# Redesigning a nanobody against an AraC effector-binding domain

The target is an AraC effector-binding domain-containing protein from Thalassotalea marina.

Target sequence: MPIEQEKFTVSIINLPDIQVATLRHIGDPNNVMTTVGKFIEWRRQYHTPPSVSDTYNLLYADPDDVEPQDYQFDICAQTDQPIENQDYGVFTQKIAGGRYAMLKFTGPDSQLSYPLSYLYGTWLEQQGHELRDAPCVIKRIKMFPDVPHHLTEIEILLPIN

Starting nanobody, numbered sequentially along the chain: QVQLQESGGGLVQAGGSLRLSCAASGSISRFFFMGWYRQAPGKQRELVAVIRGGSAFYADSVKGRFTISRDNAKNTVYLQMDSLRPEDTAVYYCNALELGPSPRLYWGQGTQVTVSS

Predicted complex (target, then binder):
Amino acid sequence: MPIEQEKFTVSIINLPDIQVATLRHIGDPNNVMTTVGKFIEWRRQYHTPPSVSDTYNLLYADPDDVEPQDYQFDICAQTDQPIENQDYGVFTQKIAGGRYAMLKFTGPDSQLSYPLSYLYGTWLEQQGHELRDAPCVIKRIKMFPDVPHHLTEIEILLPIN
Amino acid sequence: QVQLQESGGGLVQAGGSLRLSCAASGSISRFFFMGWYRQAPGKQRELVAVIRGGSAFYADSVKGRFTISRDNAKNTVYLQMDSLRPEDTAVYYCNALELGPSPRLYWGQGTQVTVSS
Repeated sequence: MPIEQEKFTVSIINLPDIQVATLRHIGDPNNVMTTVGKFIEWRRQYHTPPSVSDTYNLLYADPDDVEPQDYQFDICAQTDQPIENQDYGVFTQKIAGGRYAMLKFTGPDSQLSYPLSYLYGTWLEQQGHELRDAPCVIKRIKMFPDVPHHLTEIEILLPIN
Repeated sequence: QVQLQESGGGLVQAGGSLRLSCAASGSISRFFFMGWYRQAPGKQRELVAVIRGGSAFYADSVKGRFTISRDNAKNTVYLQMDSLRPEDTAVYYCNALELGPSPRLYWGQGTQVTVSS
């Protein structure tokens, strides 16, 4: 019987460089929602709401895997303009363009180990692709509260050579 | 430099049990997940089980027969294999994913499990 679930379809895509406005949360994971709220307020004021700008996260660590003071979570919004707003602590960074393996996943972030295990451990080996030296990227397609957590949709973007 | 070492493989009769262990050394970082894969002769390597925190996922072919567990203090993952069948014969590999700005997936060297009729 196949070990992979039929719902995991992986596509290889080419992305341009993506400029993103970023608010970086460093510290206690229990305070992430405060940072998220601050970024939502910033997006509304600066005309980058999710309806017009794609939302991304960079996966650096899981809150369960690091000391609270070392936890980092980047909340990103695509932008065409450089960011100069120091009052919120928002800065500009780039998600490097190139080839990505893309896997669509429906479900809460608590279940991410399954699709990530498939991508890193099964798909990458079976296809013979090499992993780029860059973080895994999450593109948020359907987000809470627009949908319940179990119906959230993301694209997991694994940078490959 | 991270090293993963499997142990506990061997020859067992169908219906029997084995317990595999995989210890990680050379890193004080916790892994995002640890897991077990297997590769039978002539087949591609396939996921058997993966564990993150207290949550585990199992391939359909082993669900109900295999149990994965993890000891974070020892950086060790275990695979309890019960009700073994000849089709479980494979080299079993553990792995661990380290997230970060440069994610790395580490693999062990493998341990042979042979299930005889």

Every structure and binding effect described here is computed, not measured.

## G to N at position 100

The binder's G100, in CDR3, makes a backbone hydrogen bond with the target's Y60. Would asparagine leave predicted binding unaffected?

No, it drops sharply, and no reliable complex emerges. The loop may need glycine's flexibility or small size to lie against the target.

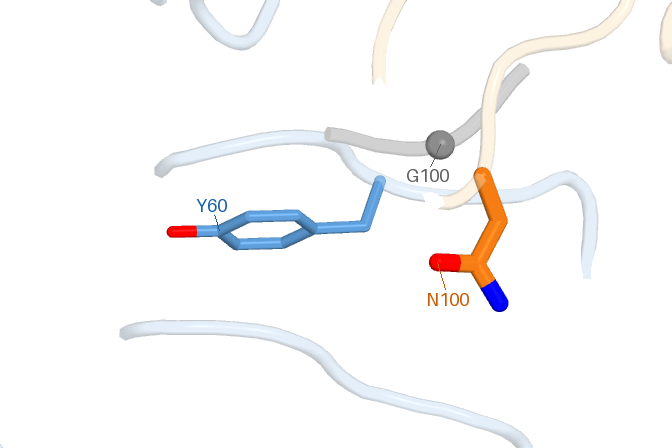
G to N at position 100 near the target's Y60, with the old side chain gray, the new one orange and target residues blue. These views use one predicted model apiece and draw its polar contacts as dashes; some don't hold up in repeat predictions, and the text doesn't count them.

## R to N at position 30, L to I at position 99

The binder's R30, in CDR1, rests against the target's D65, and its L99, in CDR3, against A61. Is this variant predicted to bind worse than the starting design?

No, it binds better in the model and becomes the working design. N30 meets the target's A61, while I99 spreads across L59 through D62. Branched isoleucine may fit this loop more closely, though the substitutions share the credit.

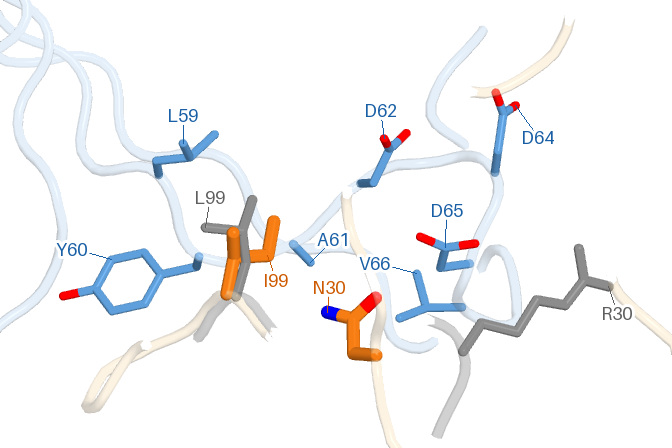
R to N at 30 and L to I at 99, beside target residues including L59 through D62 and D65.

## L to I at position 105

The binder's L105 lies against the target's Y120. Is isoleucine likely to reinforce the interaction?

No, it likely undermines it, so leucine stays. I105 only grazes Y120, and the binder's R45 loses its salt bridge to the target's E125. Branching nearer the backbone probably leaves isoleucine poorly placed to cover the ring.

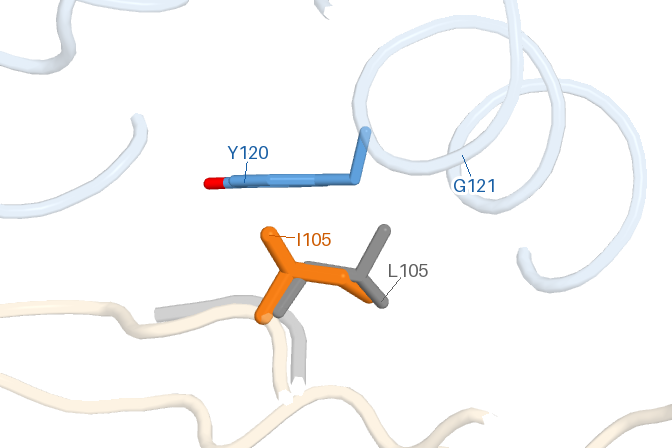
L to I at position 105, with the target's Y120 and G121.

## G to N at position 53, I to F at position 99

The binder's G53, in CDR2, skims the target's D64, while I99 covers L59 through D62. Would this pair change predicted binding?

Yes, it becomes far weaker, with no dependable pose, and the pair is dropped. Phenylalanine may be too bulky, or CDR2 may need its glycine; this design cannot separate the two.

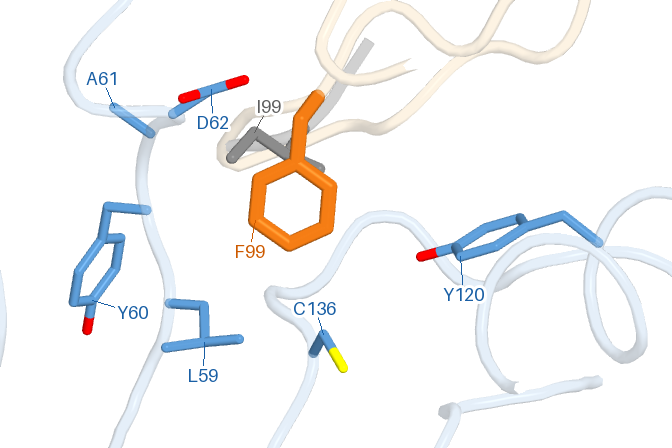
I to F at position 99, with the target's L59 through D62, Y120 and C136.

## S to N at position 55

The binder's S55, in CDR2, just brushes the target's S110. Does asparagine improve predicted recognition?

Yes, it improves, and N55 joins the working design. Its own contact remains faint, so that does not explain the gain. The effect may be indirect: the binder's F57 now meets the target's Q111, and N30 hydrogen-bonds to the backbone of the target's D62.

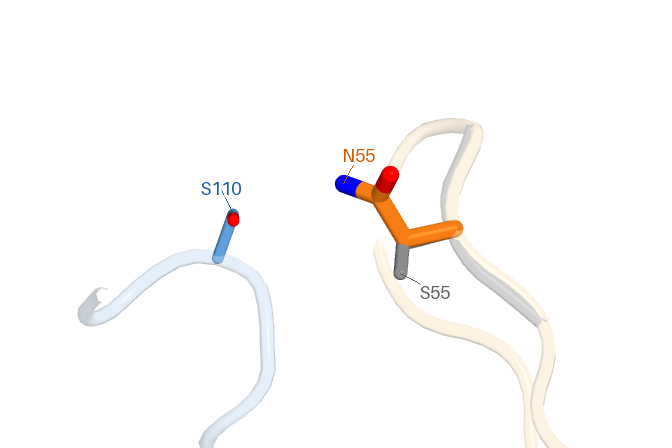
S to N at position 55, near the target's S110.

## F to S at position 31, F to Y at position 32

In the binder's CDR1, the F31 backbone hydrogen-bonds to the target's D65, and F32 nestles among L59, D62, L112 and L116. Do these substitutions strengthen the modelled hold?

No, it gets much weaker, the placement becomes uncertain, and both are discarded. A tyrosine hydroxyl could be costly among those leucines, but losing the ring at 31 might also unsettle the loop.

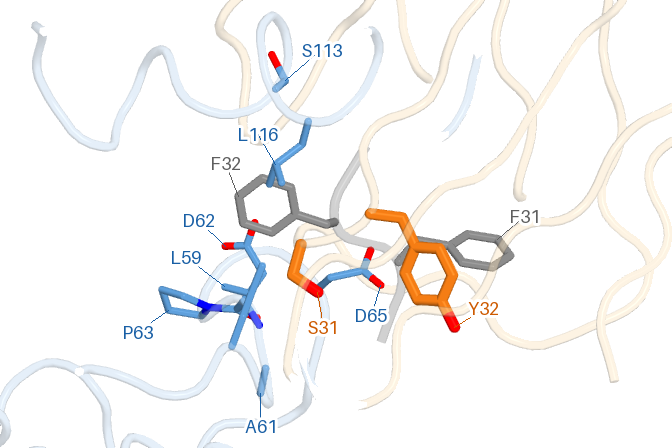
F to S at 31 and F to Y at 32, laid onto the earlier design's pose near target residues including L59, D62, D65 and L116.

## S to N at position 29

The binder's S29 makes only glancing contact with the target's D65. Is it true that asparagine would leave predicted binding unaffected?

Yes, essentially, and the working design keeps serine. N29 is just as peripheral, which probably explains why either polar side chain serves.

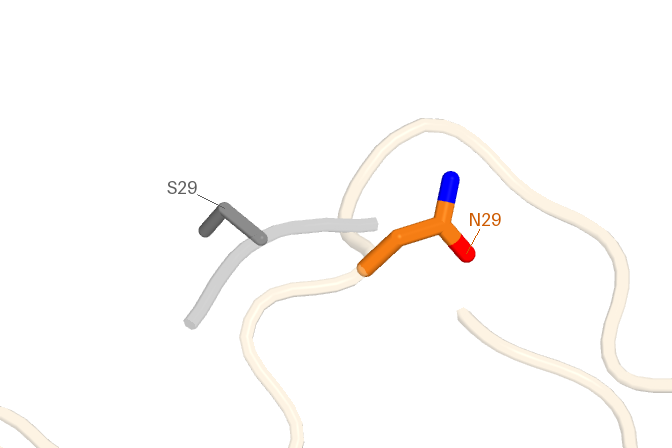
S to N at position 29, with no target residue close enough to be drawn.

## S to H at position 102, L to F at position 105

The binder's S102 hydrogen-bonds to the target's D133, and L105 leans on Y120. Is this variant expected to bind worse than the working design?

Yes, far worse, with no convincing pose, so neither substitution is kept. Either ring could crowd CDR3. The earlier isoleucine result suggests that position 105 is sensitive to shape, but histidine is not cleared.

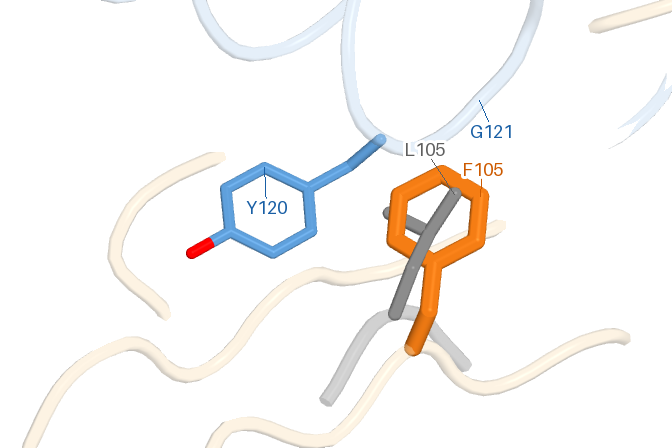
L to F at position 105, with the target's Y120 and G121.

## F to L at position 31, P to A at position 101

The binder's F31 bonds to the target's D65 through its backbone, and P101 sits against Y60. Is this pair likely to reinforce the interaction?

Yes, it likely does, and both are carried forward. L31 rests on D65 and A101 makes a backbone hydrogen bond with the target's A134, although the binder's N30 loses contacts. Removing proline may let CDR3 settle more comfortably, but neither substitution is tested alone.

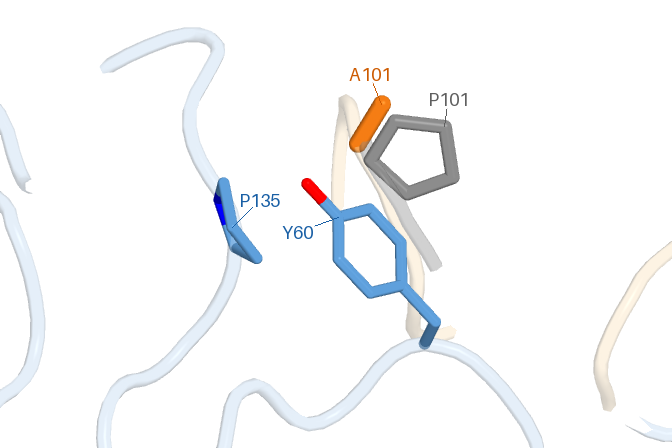
P to A at position 101, with the target's Y60 and P135.

## R to L at position 52

The binder's R52, in CDR2, forms a salt bridge with the target's D62, hydrogen-bonds to the D109 backbone and lies along S113. Would leucine make any difference to predicted binding?

Yes, it is much weaker, without a trustworthy pose, and arginine stays. Leucine offers neither charge nor side-chain hydrogen bonds, which this polar site probably needs.

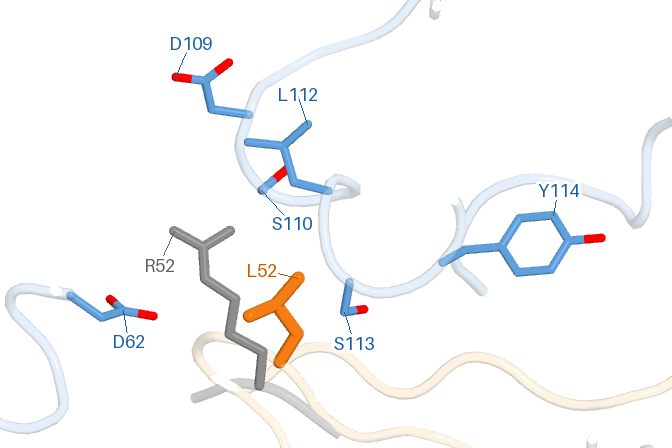
R to L at position 52, laid onto the earlier design's pose near target residues including D62, D109 and S113.

## F to P at position 57, Y to A at position 58

The binder's F57 presses on the target's Y114, while Y58 has no lasting target contact. Does this pair confer better predicted recognition?

No, it worsens, and the pair is set aside. P57 touches the target's I3 and Y114, and A58 grazes its N-terminus. However, the binder's L47 leaves Y114 and its V50 leaves S117, suggesting that losing the rings or adding proline disturbs the packing along this helix.

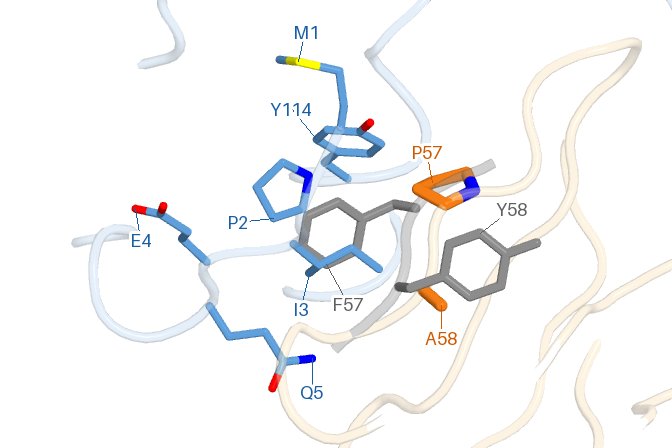
F to P at 57 and Y to A at 58, with the target's M1 through Q5 and Y114.

## S to R at position 102

In the current working design, the binder's S102 hardly reaches the target's D133. Does arginine strengthen the computed hold?

Yes, it does, and R102 is adopted. It lies against D133 and forms a salt bridge with it, while the binder's N30 regains contact with the target's Y60 and A61. A long, positive side chain plausibly suits an acid at the edge of serine's reach.

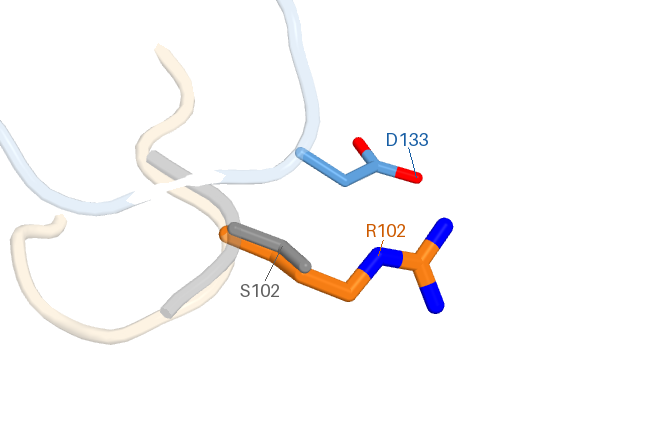
S to R at position 102, with the target's D133.

## N to R at position 30

The binder's N30 hydrogen-bonds to the target backbone at Y60 and D62 and tucks against A61 and V66. Would restoring arginine leave predicted binding unaffected?

No, it falls steeply, so asparagine remains. R30 merely brushes Y60 and D65, and the binder's F32 loses the target's L112. Despite the nearby acids, a compact amide that bonds to the backbone seems more useful here than positive charge.

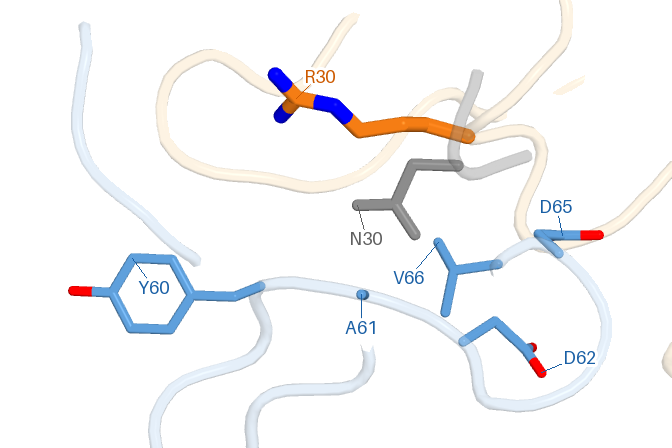
N to R at position 30, with the target's Y60, A61, D62, D65 and V66.

## V to I at position 50, R to E at position 52

The binder's V50 sits on the target's S113 and S117, and R52 pairs with D62. Is this variant predicted to bind worse than the working design?

Yes, far worse; no credible complex forms, and both are rejected. Glutamate would face a like charge at D62, a plausible cause, though the effect of isoleucine alone is unknown.

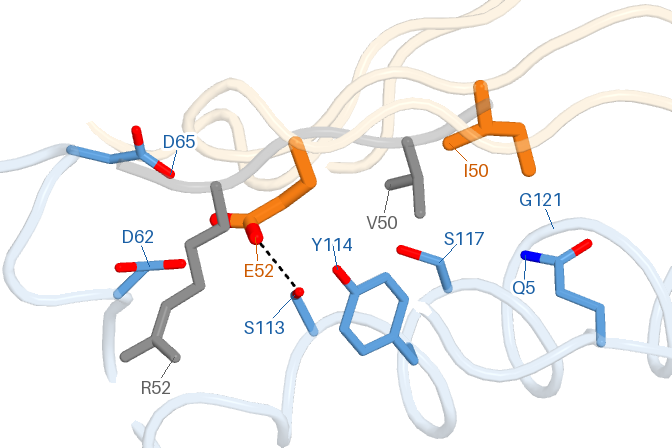
V to I at 50 and R to E at 52, near target residues including D62, S113 and S117.

## R to Y at position 52

The binder's R52 links the target's D62, D109 and S113. Is tyrosine likely to reinforce the interaction?

No, it likely undermines it badly, leaving the pose unresolved, and arginine is retained. Tyrosine can hydrogen-bond, but like leucine and glutamate it lacks the positive charge that D62 appears to require.

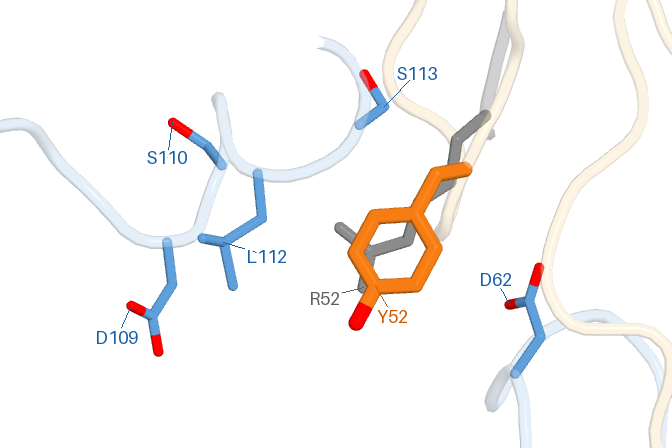
R to Y at position 52, with the target's D62, D109, S110, L112 and S113.

## N to M at position 30

The binder's N30 combines hydrogen bonds to the target's Y60 and D62 backbone with packing against A61 and V66. Would methionine alter predicted binding?

Yes, it weakens, and asparagine stays. M30 preserves the packing but loses the hydrogen bonds, suggesting that filling the space does only part of the job.

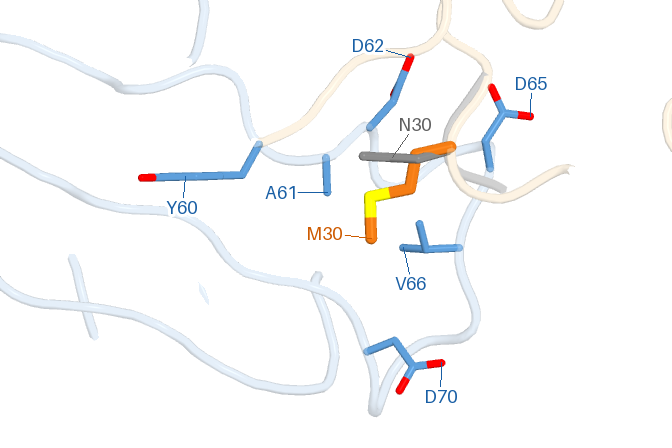
N to M at position 30, near target residues including Y60, A61, D62 and V66.

## What this target wants from a binder

The best design carries N30, L31, N55, I99, A101 and R102. It is predicted to bind far better than the starting nanobody, with a confidently modelled interface.

Final sequence: QVQLQESGGGLVQAGGSLRLSCAASGSISNLFFMGWYRQAPGKQRELVAVIRGGNAFYADSVKGRFTISRDNAKNTVYLQMDSLRPEDTAVYYCNALEIGARPRLYWGQGTQVTVSS

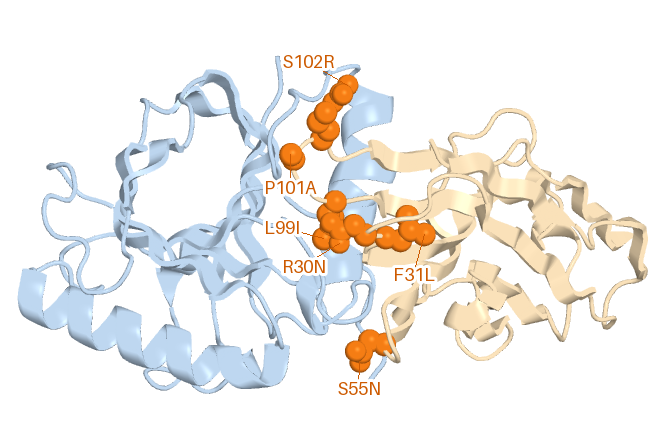
The whole final complex, with the target pale blue, the binder pale orange and side chains that differ from the start as orange spheres.

The predictions favor arginines at binder positions 52 and 102, facing the target's D62 and D133, and asparagine at 30, bonding to the backbone of the Y60 loop. In CDR3, they favor glycine at 100 and leucine at 105, against the target's Y120. Asparagine at 55 helps for unclear reasons, while I99, L31 and A101 have support only from paired substitutions.

The binder's F32, F33, L47, V50 and F57 provide hydrophobic cover for the target's helix from L112 to S117. Its framework residues Y37, Q44 and R45 add polar links to T122, Q126 and E125, though their importance is untested.

The predictions argue against removing the positive charge at 52, placing arginine or methionine at 30, or disturbing the fit at 100 and 105. More tentatively, they discourage new rings in CDR3 and replacing the aromatic pair at 57 and 58.